# Fitting a minibinder to a MarR family regulator

This site on a DNA-binding MarR family transcriptional regulator from Actinomycetes posed a problem of mixed chemistry. Aromatic rings and prolines lay among arginines and glutamates, across helices, strands and loops. An 86-residue minibinder had to cover nonpolar surface while leaving charged groups with water or a partner.

Target sequence: MTTPVRPIRLTTPVRLVLDALLAAPPEDPLWGYRICAETGLGPGTVYPILERLEQADWISGHWEPDAPQARPARRLYSISATGRQLYAEARARTGRRGALTRPAWLGSAGSPHRG

Starting binder: SLDAIRRFALRPVFFAQFRVGPAGYDKLSKKLKKIYAKFIKSAQKLDKKIKEKKEKGINSIEAVRDEFEEFLRLHKLFVKQFKKEQ

Backbone model:
């Protein structure tokens, strides 16, 4: 029996955080304040998202190696393999082709029914 | 269990305050900088001790009680001092 990964609701703020983590090169993982700067979200929004993502194993945290003597080590975050897979799957489901002619600017309030 | 203590102590909320995250460390008073640096060192020491005990097959919270209590004490001290300076 495998351990289930907790579901993550892909609200706009959650997607912004995940996109920032995906864009980060593996050798330059992000810390919380840099995620705030990259996303334009405040820390009151970002840090609860990081906590939910970490508890669900979509991201992992670790201590900054070789922190400068002038300041304490930072907690760095990177998207996990599980997070990459589940986020890609969720984006595919959300981006799934629905109505062929639905205008993008109109929104999606009346998705066509398919069976 | 030691996994539960580690997960609690390493929650992102402990390493980022709304106005004091890593970019905000330079904005802290000299006193708050010292307390925050001690707090981070206590979290790293606790994390290291948990890893060492787990490698020896030890999962008792008593094995890291002193380190965990110091972590909690320093967190409370930081919050108290931060509120005083508001």
């Amino acid at each position: 029996m495998t351990t289930p990964v907790r579901p993550i609701r892909l609200t706009t703020p959650v997607r912004l955080v995940l996109d920032a983590l995906l864009a980060a090169p593996p050798e330059d993982p992000l810390w919380g304040y840099r995620i705030c700067a990259e996303t334009g979200l405040g820390p009151g929004t970002v840090y609860p998202i990081l906590e939910r993502l970490e508890q669900a194993d979509w991201i992992s945290g670790h201590w900054e190696p070789d922190a400068p003597q002038a300041r304490p080590a930072r907690r760095l975050y990177s998207i996990s393999a599980t997070g990459r897979q589940l986020y890609a799957e969720a984006r595919a489901r959300t981006g799934r082709r629905g109505a062929l002619t639905r205008p993008a600017w109109l929104g999606s309030a009346g998705s066509p029914h398919r069976g | 269990s030691l996994d539960a203590i580690r997960r609690f102590a390493l929650r992102p909320v402990f390493f980022a305050q709304f106005r004091v995250g890593p970019a905000g460390y330079d904005k802290l008073s000299k006193k708050l900088k010292k307390i925050y640096a001690k707090f981070i060192k206590s979290a790293q020491k606790l994390d290291k001790k948990i890893k060492e005990k787990k490698e020896k097959g030890i999962n008792s919270i008593e094995a890291v009680r002193d380190e965990f209590e110091e972590f909690l004490r320093l967190h409370k001290l930081f919050v108290k001092q931060f509120k005083k300076e508001q």

All structures and effects on binding came from computational prediction, not measurement. Changes were made in the binder, and each design was compared with the working design, the best up to that point.

## The helices facing target E51, W63 and R75

The first design combined R to L at position 11, F to V at position 15, A to S at position 23 and A to R at position 43, and was predicted to be strongly deleterious. Binder R11 had formed a salt bridge with target E51, while binder F15 and A43 had rested against target W63. No reliable binding mode emerged, leaving the cause open.

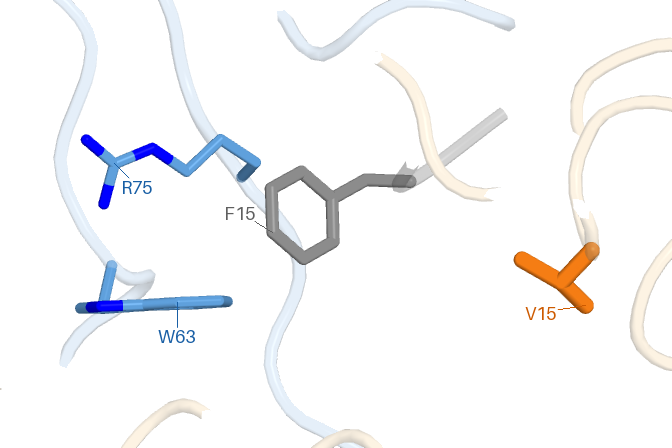
F to V at position 15 on the earlier pose, with the old side chain gray, the new orange, and target W63 and R75 blue. In every panel, a dashed line is a polar contact in that particular model; the description keeps to bonds found in a majority of the models.

Pairing L to K at position 10 with R to K at position 11 was also predicted to be strongly deleterious. Binder L10 had packed against target W63 and R75, so lysine may have brought repulsion, but the new complex was too uncertain to tell.

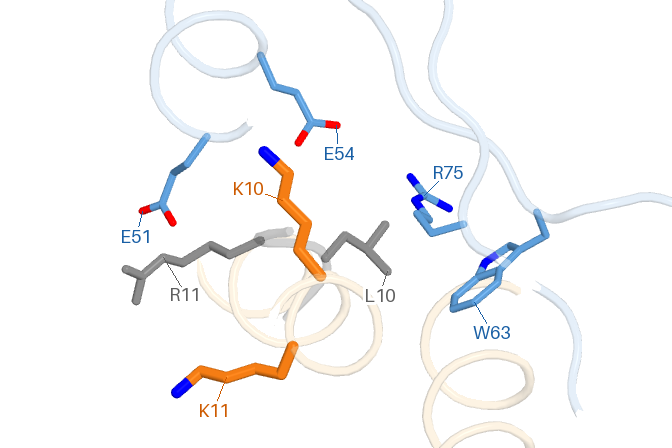
Lysines at binder positions 10 and 11 on the earlier pose, with target E51, E54, W63 and R75.

Next came F to D at position 15, Q to L at position 17, P to G at position 22 and Y to M at position 25, with a large deleterious effect predicted. Binder F15, P22 and Y25 had all laid rings against the target. Losing that packing might explain why the binder found no dependable placement.

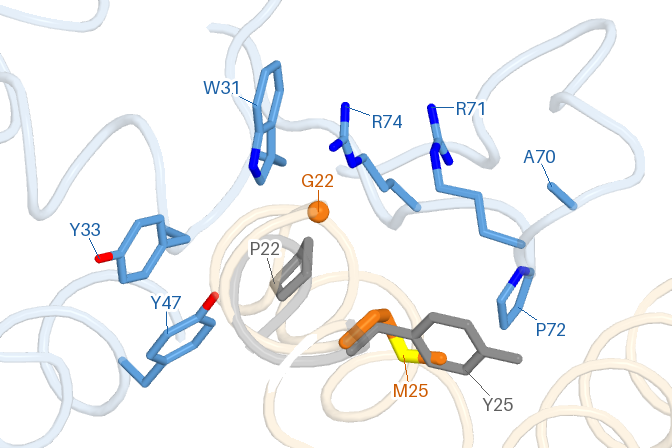
P to G at position 22 and Y to M at position 25 on the earlier pose, with target W31, Y33, R71 and P72.

A to R at position 23 with Q to K at position 44 was predicted to be highly deleterious. Binder A23 had lacked steady contacts, and binder Q44 had touched target W63. Extra positive charge may have suited this arginine-bearing surface poorly, though no trustworthy structure showed it.

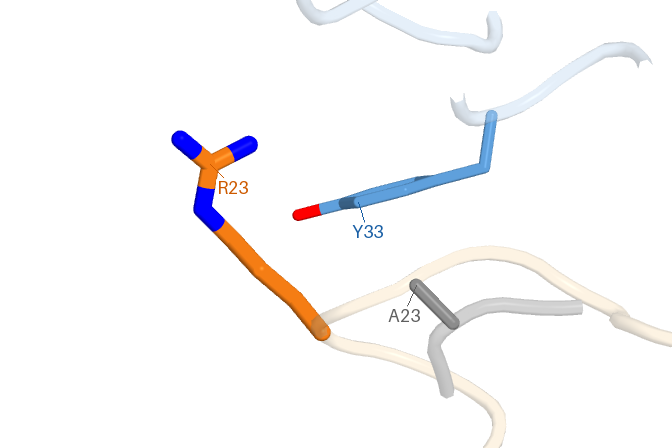
A to R at position 23 on the earlier pose, with target Y33.

The prediction for R to M at position 7, R to L at position 11, F to P at position 18 and Q to R at position 44 was again strongly deleterious. Leucine could not keep the salt bridge to target E51, and proline may have distorted the binder's first helix. The binding geometry remained unresolved.

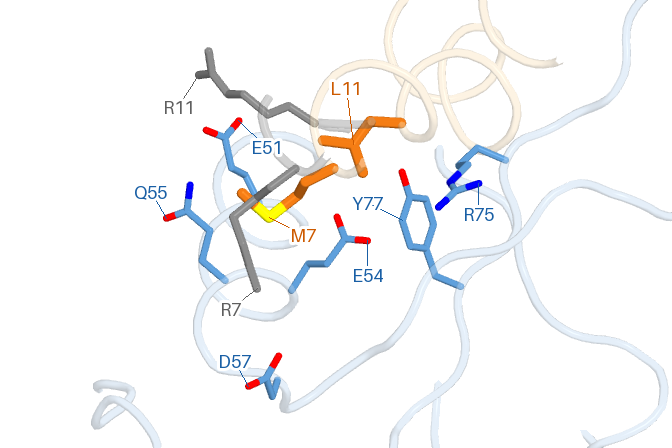
R to M at position 7 and R to L at position 11 on the earlier pose, with target E51, E54, Q55 and D57.

In the second helix, Y to F at position 36, A to Q at position 37, I to E at position 40 and Q to D at position 44 were together predicted to be severely deleterious. Binder I40 had covered target W63 and P72, plausibly poor neighbours for a carboxylate, but the altered binder could not be placed reliably.

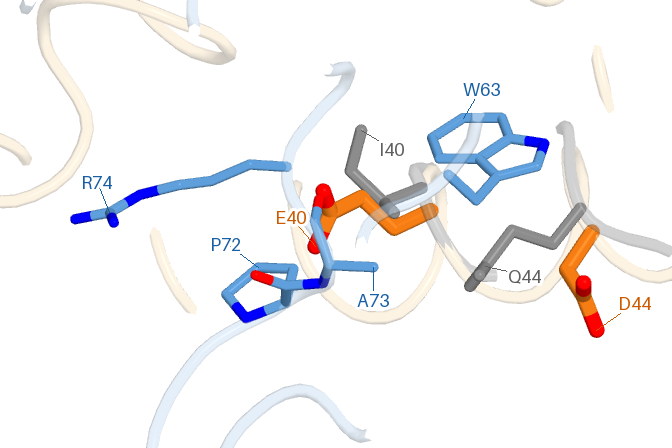
I to E at position 40 and Q to D at position 44 on the earlier pose, with target W63 and P72.

## The first helix and the adjoining loop

F to V at position 15 with D to E at position 26 was predicted to be strongly beneficial, and became the working design. Neither new residue made steady contact. Instead, the binder shifted: its P12 left target L50, E51 and Y77, its R6 formed a salt bridge with target E54, and its R7 and R11 packed against target E51 and Y47, respectively. The smaller valine may have permitted the move, although neither change was tried alone.

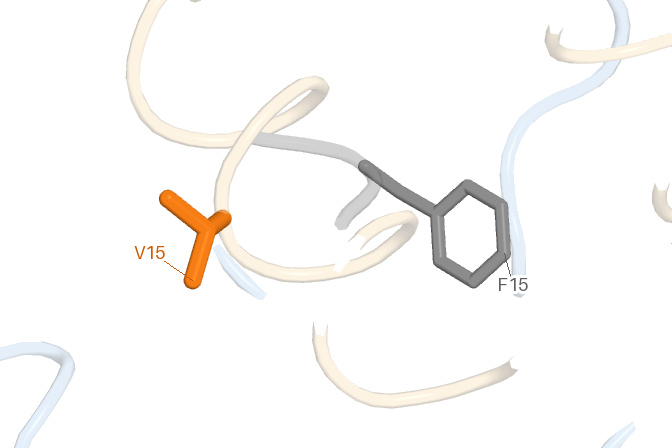
F to V at position 15, with the old binder laid onto the new pose.

The combination of R to K at position 6, V to F at position 15, F to Y at position 18 and P to I at position 22 was predicted to be beneficial and was carried forward. The restored binder F15 now met a different patch, target P43, G44 and Y47. Binder Y18 retained packing against target Y33, C36 and P43, and binder I40 regained target W63. The added packing may have outweighed the losses, which included position 6's salt bridge and position 22's contacts with target W31 and R74.

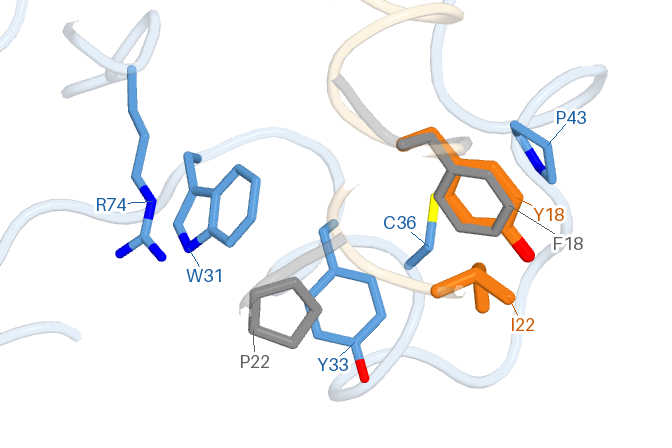
F to Y at position 18 and P to I at position 22, with target W31, Y33, C36, P43 and R74.

G to E at position 21 with Y to F at position 36 was predicted to be neutral and was not kept. Binder E21 gained a salt bridge to target R74 and packing against target W31 and Y33. However, binder Q17 lost target W31 and binder I40 lost target W63, perhaps cancelling the gain.

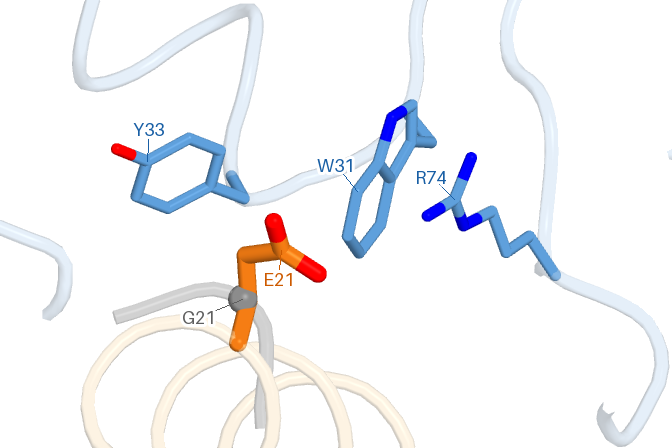
G to E at position 21, with target W31, Y33 and R74.

## The surfaces around target Y47 and W63

A strongly deleterious effect was predicted for L to I at position 10 with F to D at position 14. Binder F14 had nestled among target G32, P43, V46, Y47 and L50. Burying aspartate there would probably be costly, although no credible new pose emerged and position 10 may have contributed.

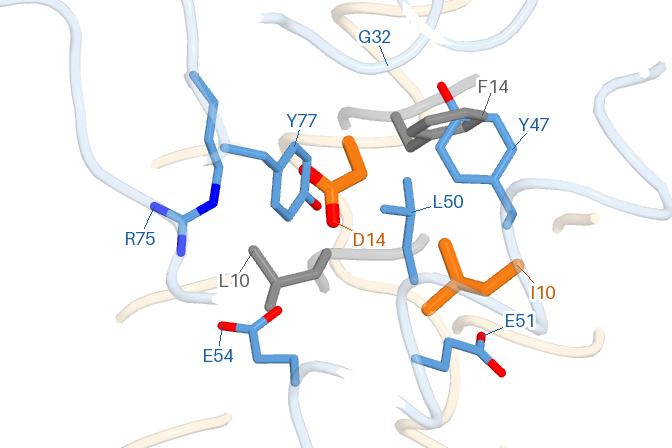
F to D at position 14 and L to I at position 10, with target G32, Y47, L50 and R75.

Together, I to R at position 22, Y to L at position 25, I to V at position 40 and D to E at position 47 were predicted to be neutral. Binder V40 still covered target W63 and P72, and binder E47 preserved the hydrogen bond to target W63 and salt bridge to target R75. Binder L25 lost target A70 and P72 without evident net cost.

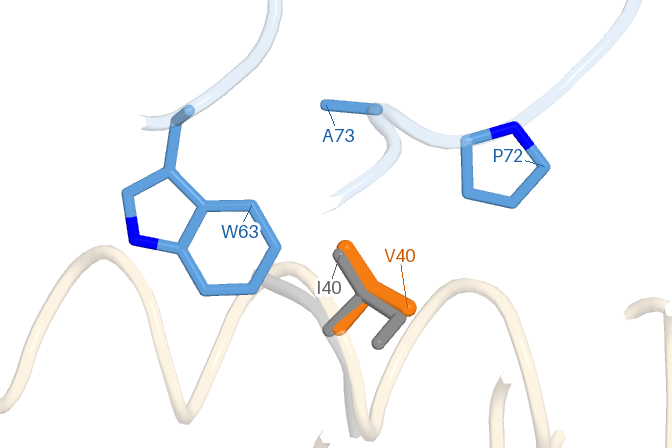
I to V at position 40, with target W63, P72 and A73.

F to I at position 14 with F to Y at position 15 was predicted to be deleterious. Binder I14 reached target Y47 and Y77 but missed the rest of phenylalanine's pocket, while binder Y15 lost target G44. The shorter, branched isoleucine probably filled the pocket less well.

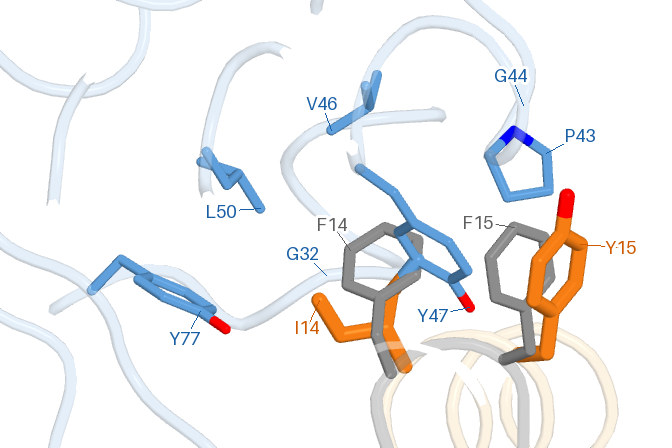
F to I at position 14 and F to Y at position 15, with target P43, G44, V46, Y47, L50 and Y77.

The prediction was neutral for I to K at position 22 with D to L at position 47. Binder K22 still lay against target Y33. Binder L47 exchanged aspartate's polar interactions for packing against target W63, suggesting that the salt bridge was dispensable.

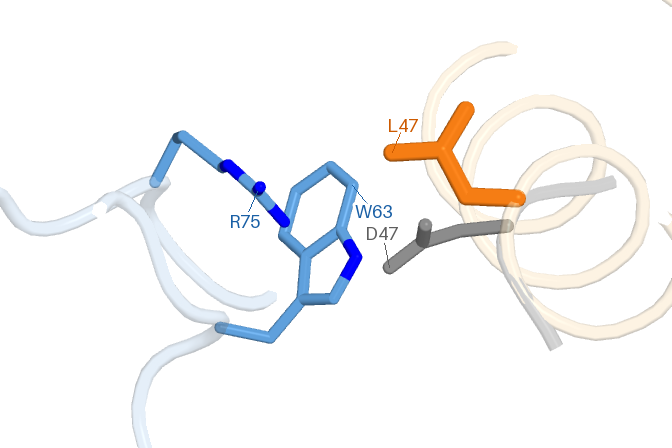
D to L at position 47, with target W63 and R75.

R to K at position 11 with Q to Y at position 44 was likewise predicted to be neutral. Binder K11 kept both packing and a backbone hydrogen bond with target Y47, neither requiring arginine's charged tip. Binder Y44 took over the contact with target W63.

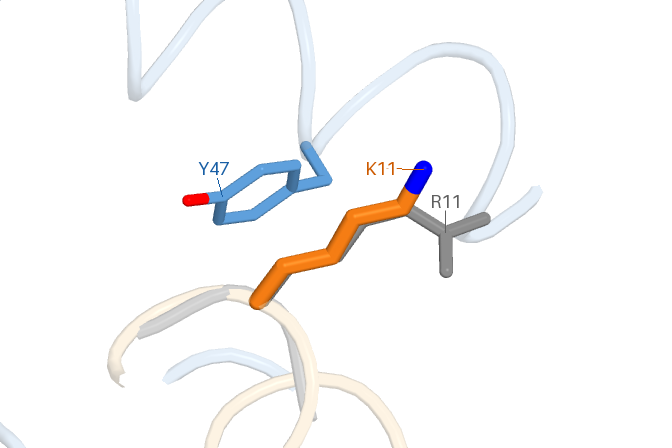
R to K at position 11, with target Y47.

Combining F to Y at position 15 with D to E at position 47 gave another neutral prediction. Binder Y15 lost packing against target G44 and Y47 but hydrogen-bonded to the backbone of target P43, while binder E47 retained its partners. This tolerance pointed to position 14 as the likelier problem when tyrosine had been paired with isoleucine.

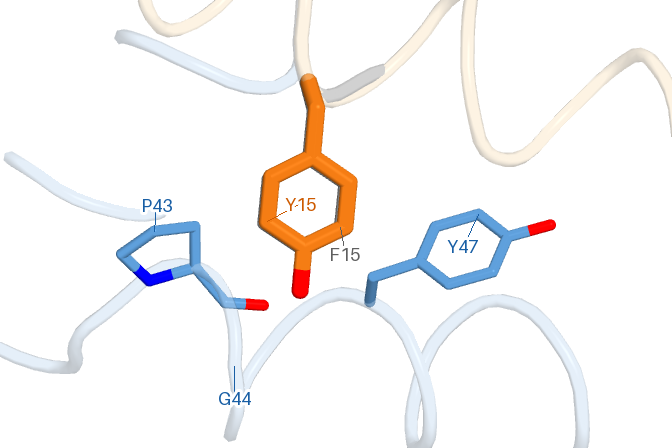
F to Y at position 15, with target P43, G44 and Y47.

A design with F to Y at position 14, F to L at position 15, Y to E at position 18 and D to S at position 47 was predicted to be strongly deleterious. Binder Y14 hydrogen-bonded to target Y77 but left much of the pocket, binder L15 made no steady contact, and binder E18 lost target Y33 and C36. New hydrogen bonds apparently could not repay the lost aromatic packing.

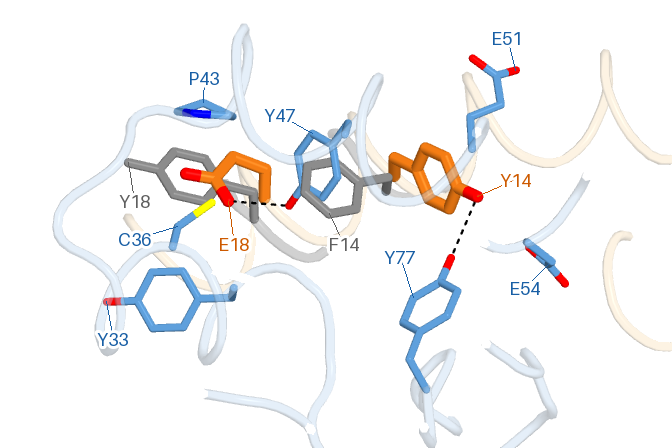
F to Y at position 14 and Y to E at position 18, with target Y33, C36, P43, Y47 and Y77.

## Both helices and the target loop around P72

I to Q at position 40 with D to N at position 47 was predicted to be neutral. Binder Q40 kept target P72 but lost target W63, and binder N47 only grazed target W63 and R75. These second-helix contacts seemed to tolerate some loosening.

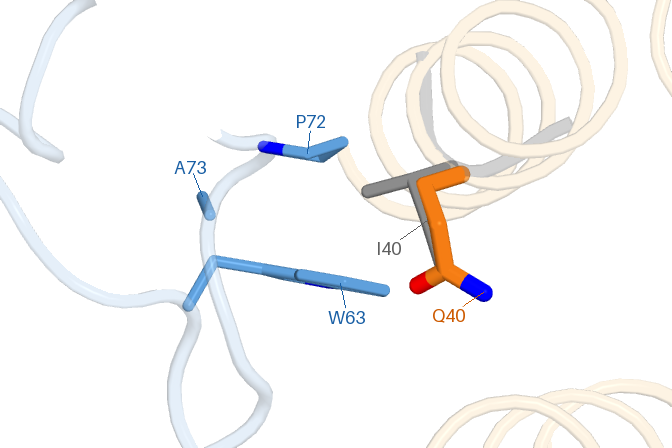
I to Q at position 40, with target W63, P72 and A73.

A deleterious effect was predicted for R to V at position 11, Y to F at position 18, Y to I at position 36 and D to Y at position 47. Binder F18 and I36 kept their partners, but binder V11 lost the backbone hydrogen bond to target Y47, and binder position 47 lost its polar interactions. Beta-branched residues may also have weakened the helices; no single cause was isolated.

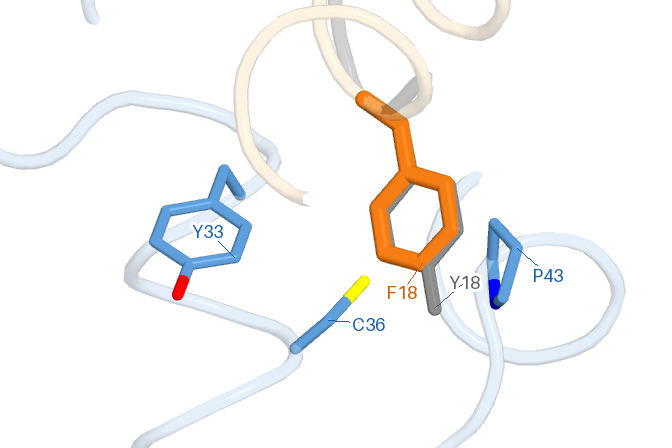
Y to F at position 18, with target Y33, C36 and P43.

F to M at position 14 with Q to W at position 17 was predicted to be strongly deleterious. Binder M14 lost target G32, P43 and V46, binder W17 lacked glutamine's hydrogen bonds to the backbone of target A73 and R75, and binder R11 came away from target Y47. Poorer pocket filling and lost polar anchoring may both have mattered.

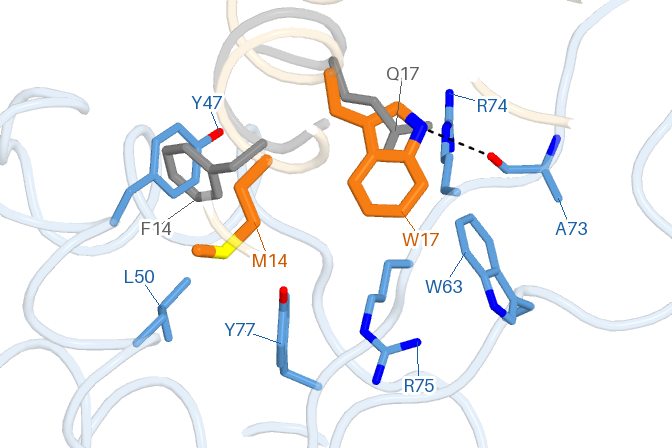
Q to W at position 17 and F to M at position 14, with target Y47, L50, W63, A73, R74 and R75.

## The whole interface

The best design carried R to K at position 6, F to Y at position 18, P to I at position 22 and D to E at position 26, with phenylalanine restored at position 15. Relative to the start, this set was predicted to be strongly beneficial, and its interface was modelled with confidence.

Best binder: SLDAIKRFALRPVFFAQYRVGIAGYEKLSKKLKKIYAKFIKSAQKLDKKIKEKKEKGINSIEAVRDEFEEFLRLHKLFVKQFKKEQ

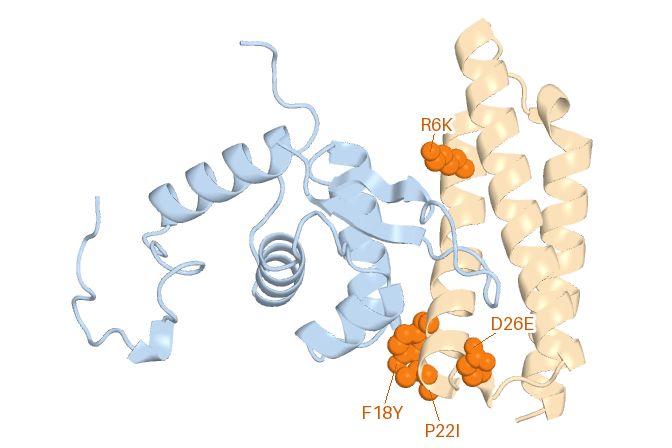
The final complex, with the target pale blue, the binder pale orange and side chains differing from the start as orange spheres.

The predictions favored an aromatic face on the binder's first helix: phenylalanine at position 14 in the pocket lined by target V46, Y47 and L50, phenylalanine or tyrosine at position 15 beside target P43, and an aromatic ring at position 18 against target Y33 and C36. Alongside these, they favored glutamine at position 17 to bond with the target backbone, and arginine or lysine at position 11 against target Y47. Binder positions 40, 44 and 47, around target W63, accepted more varied side chains, as did position 22.

The predictions argued against replacing binder F14 or stripping several aromatic contacts at once. Less certainly, they disfavored proline at position 18, lysine at position 10, positive charge at position 44 and paired acids at positions 40 and 44. Because every design combined changes, these preferences for single positions remained inferences.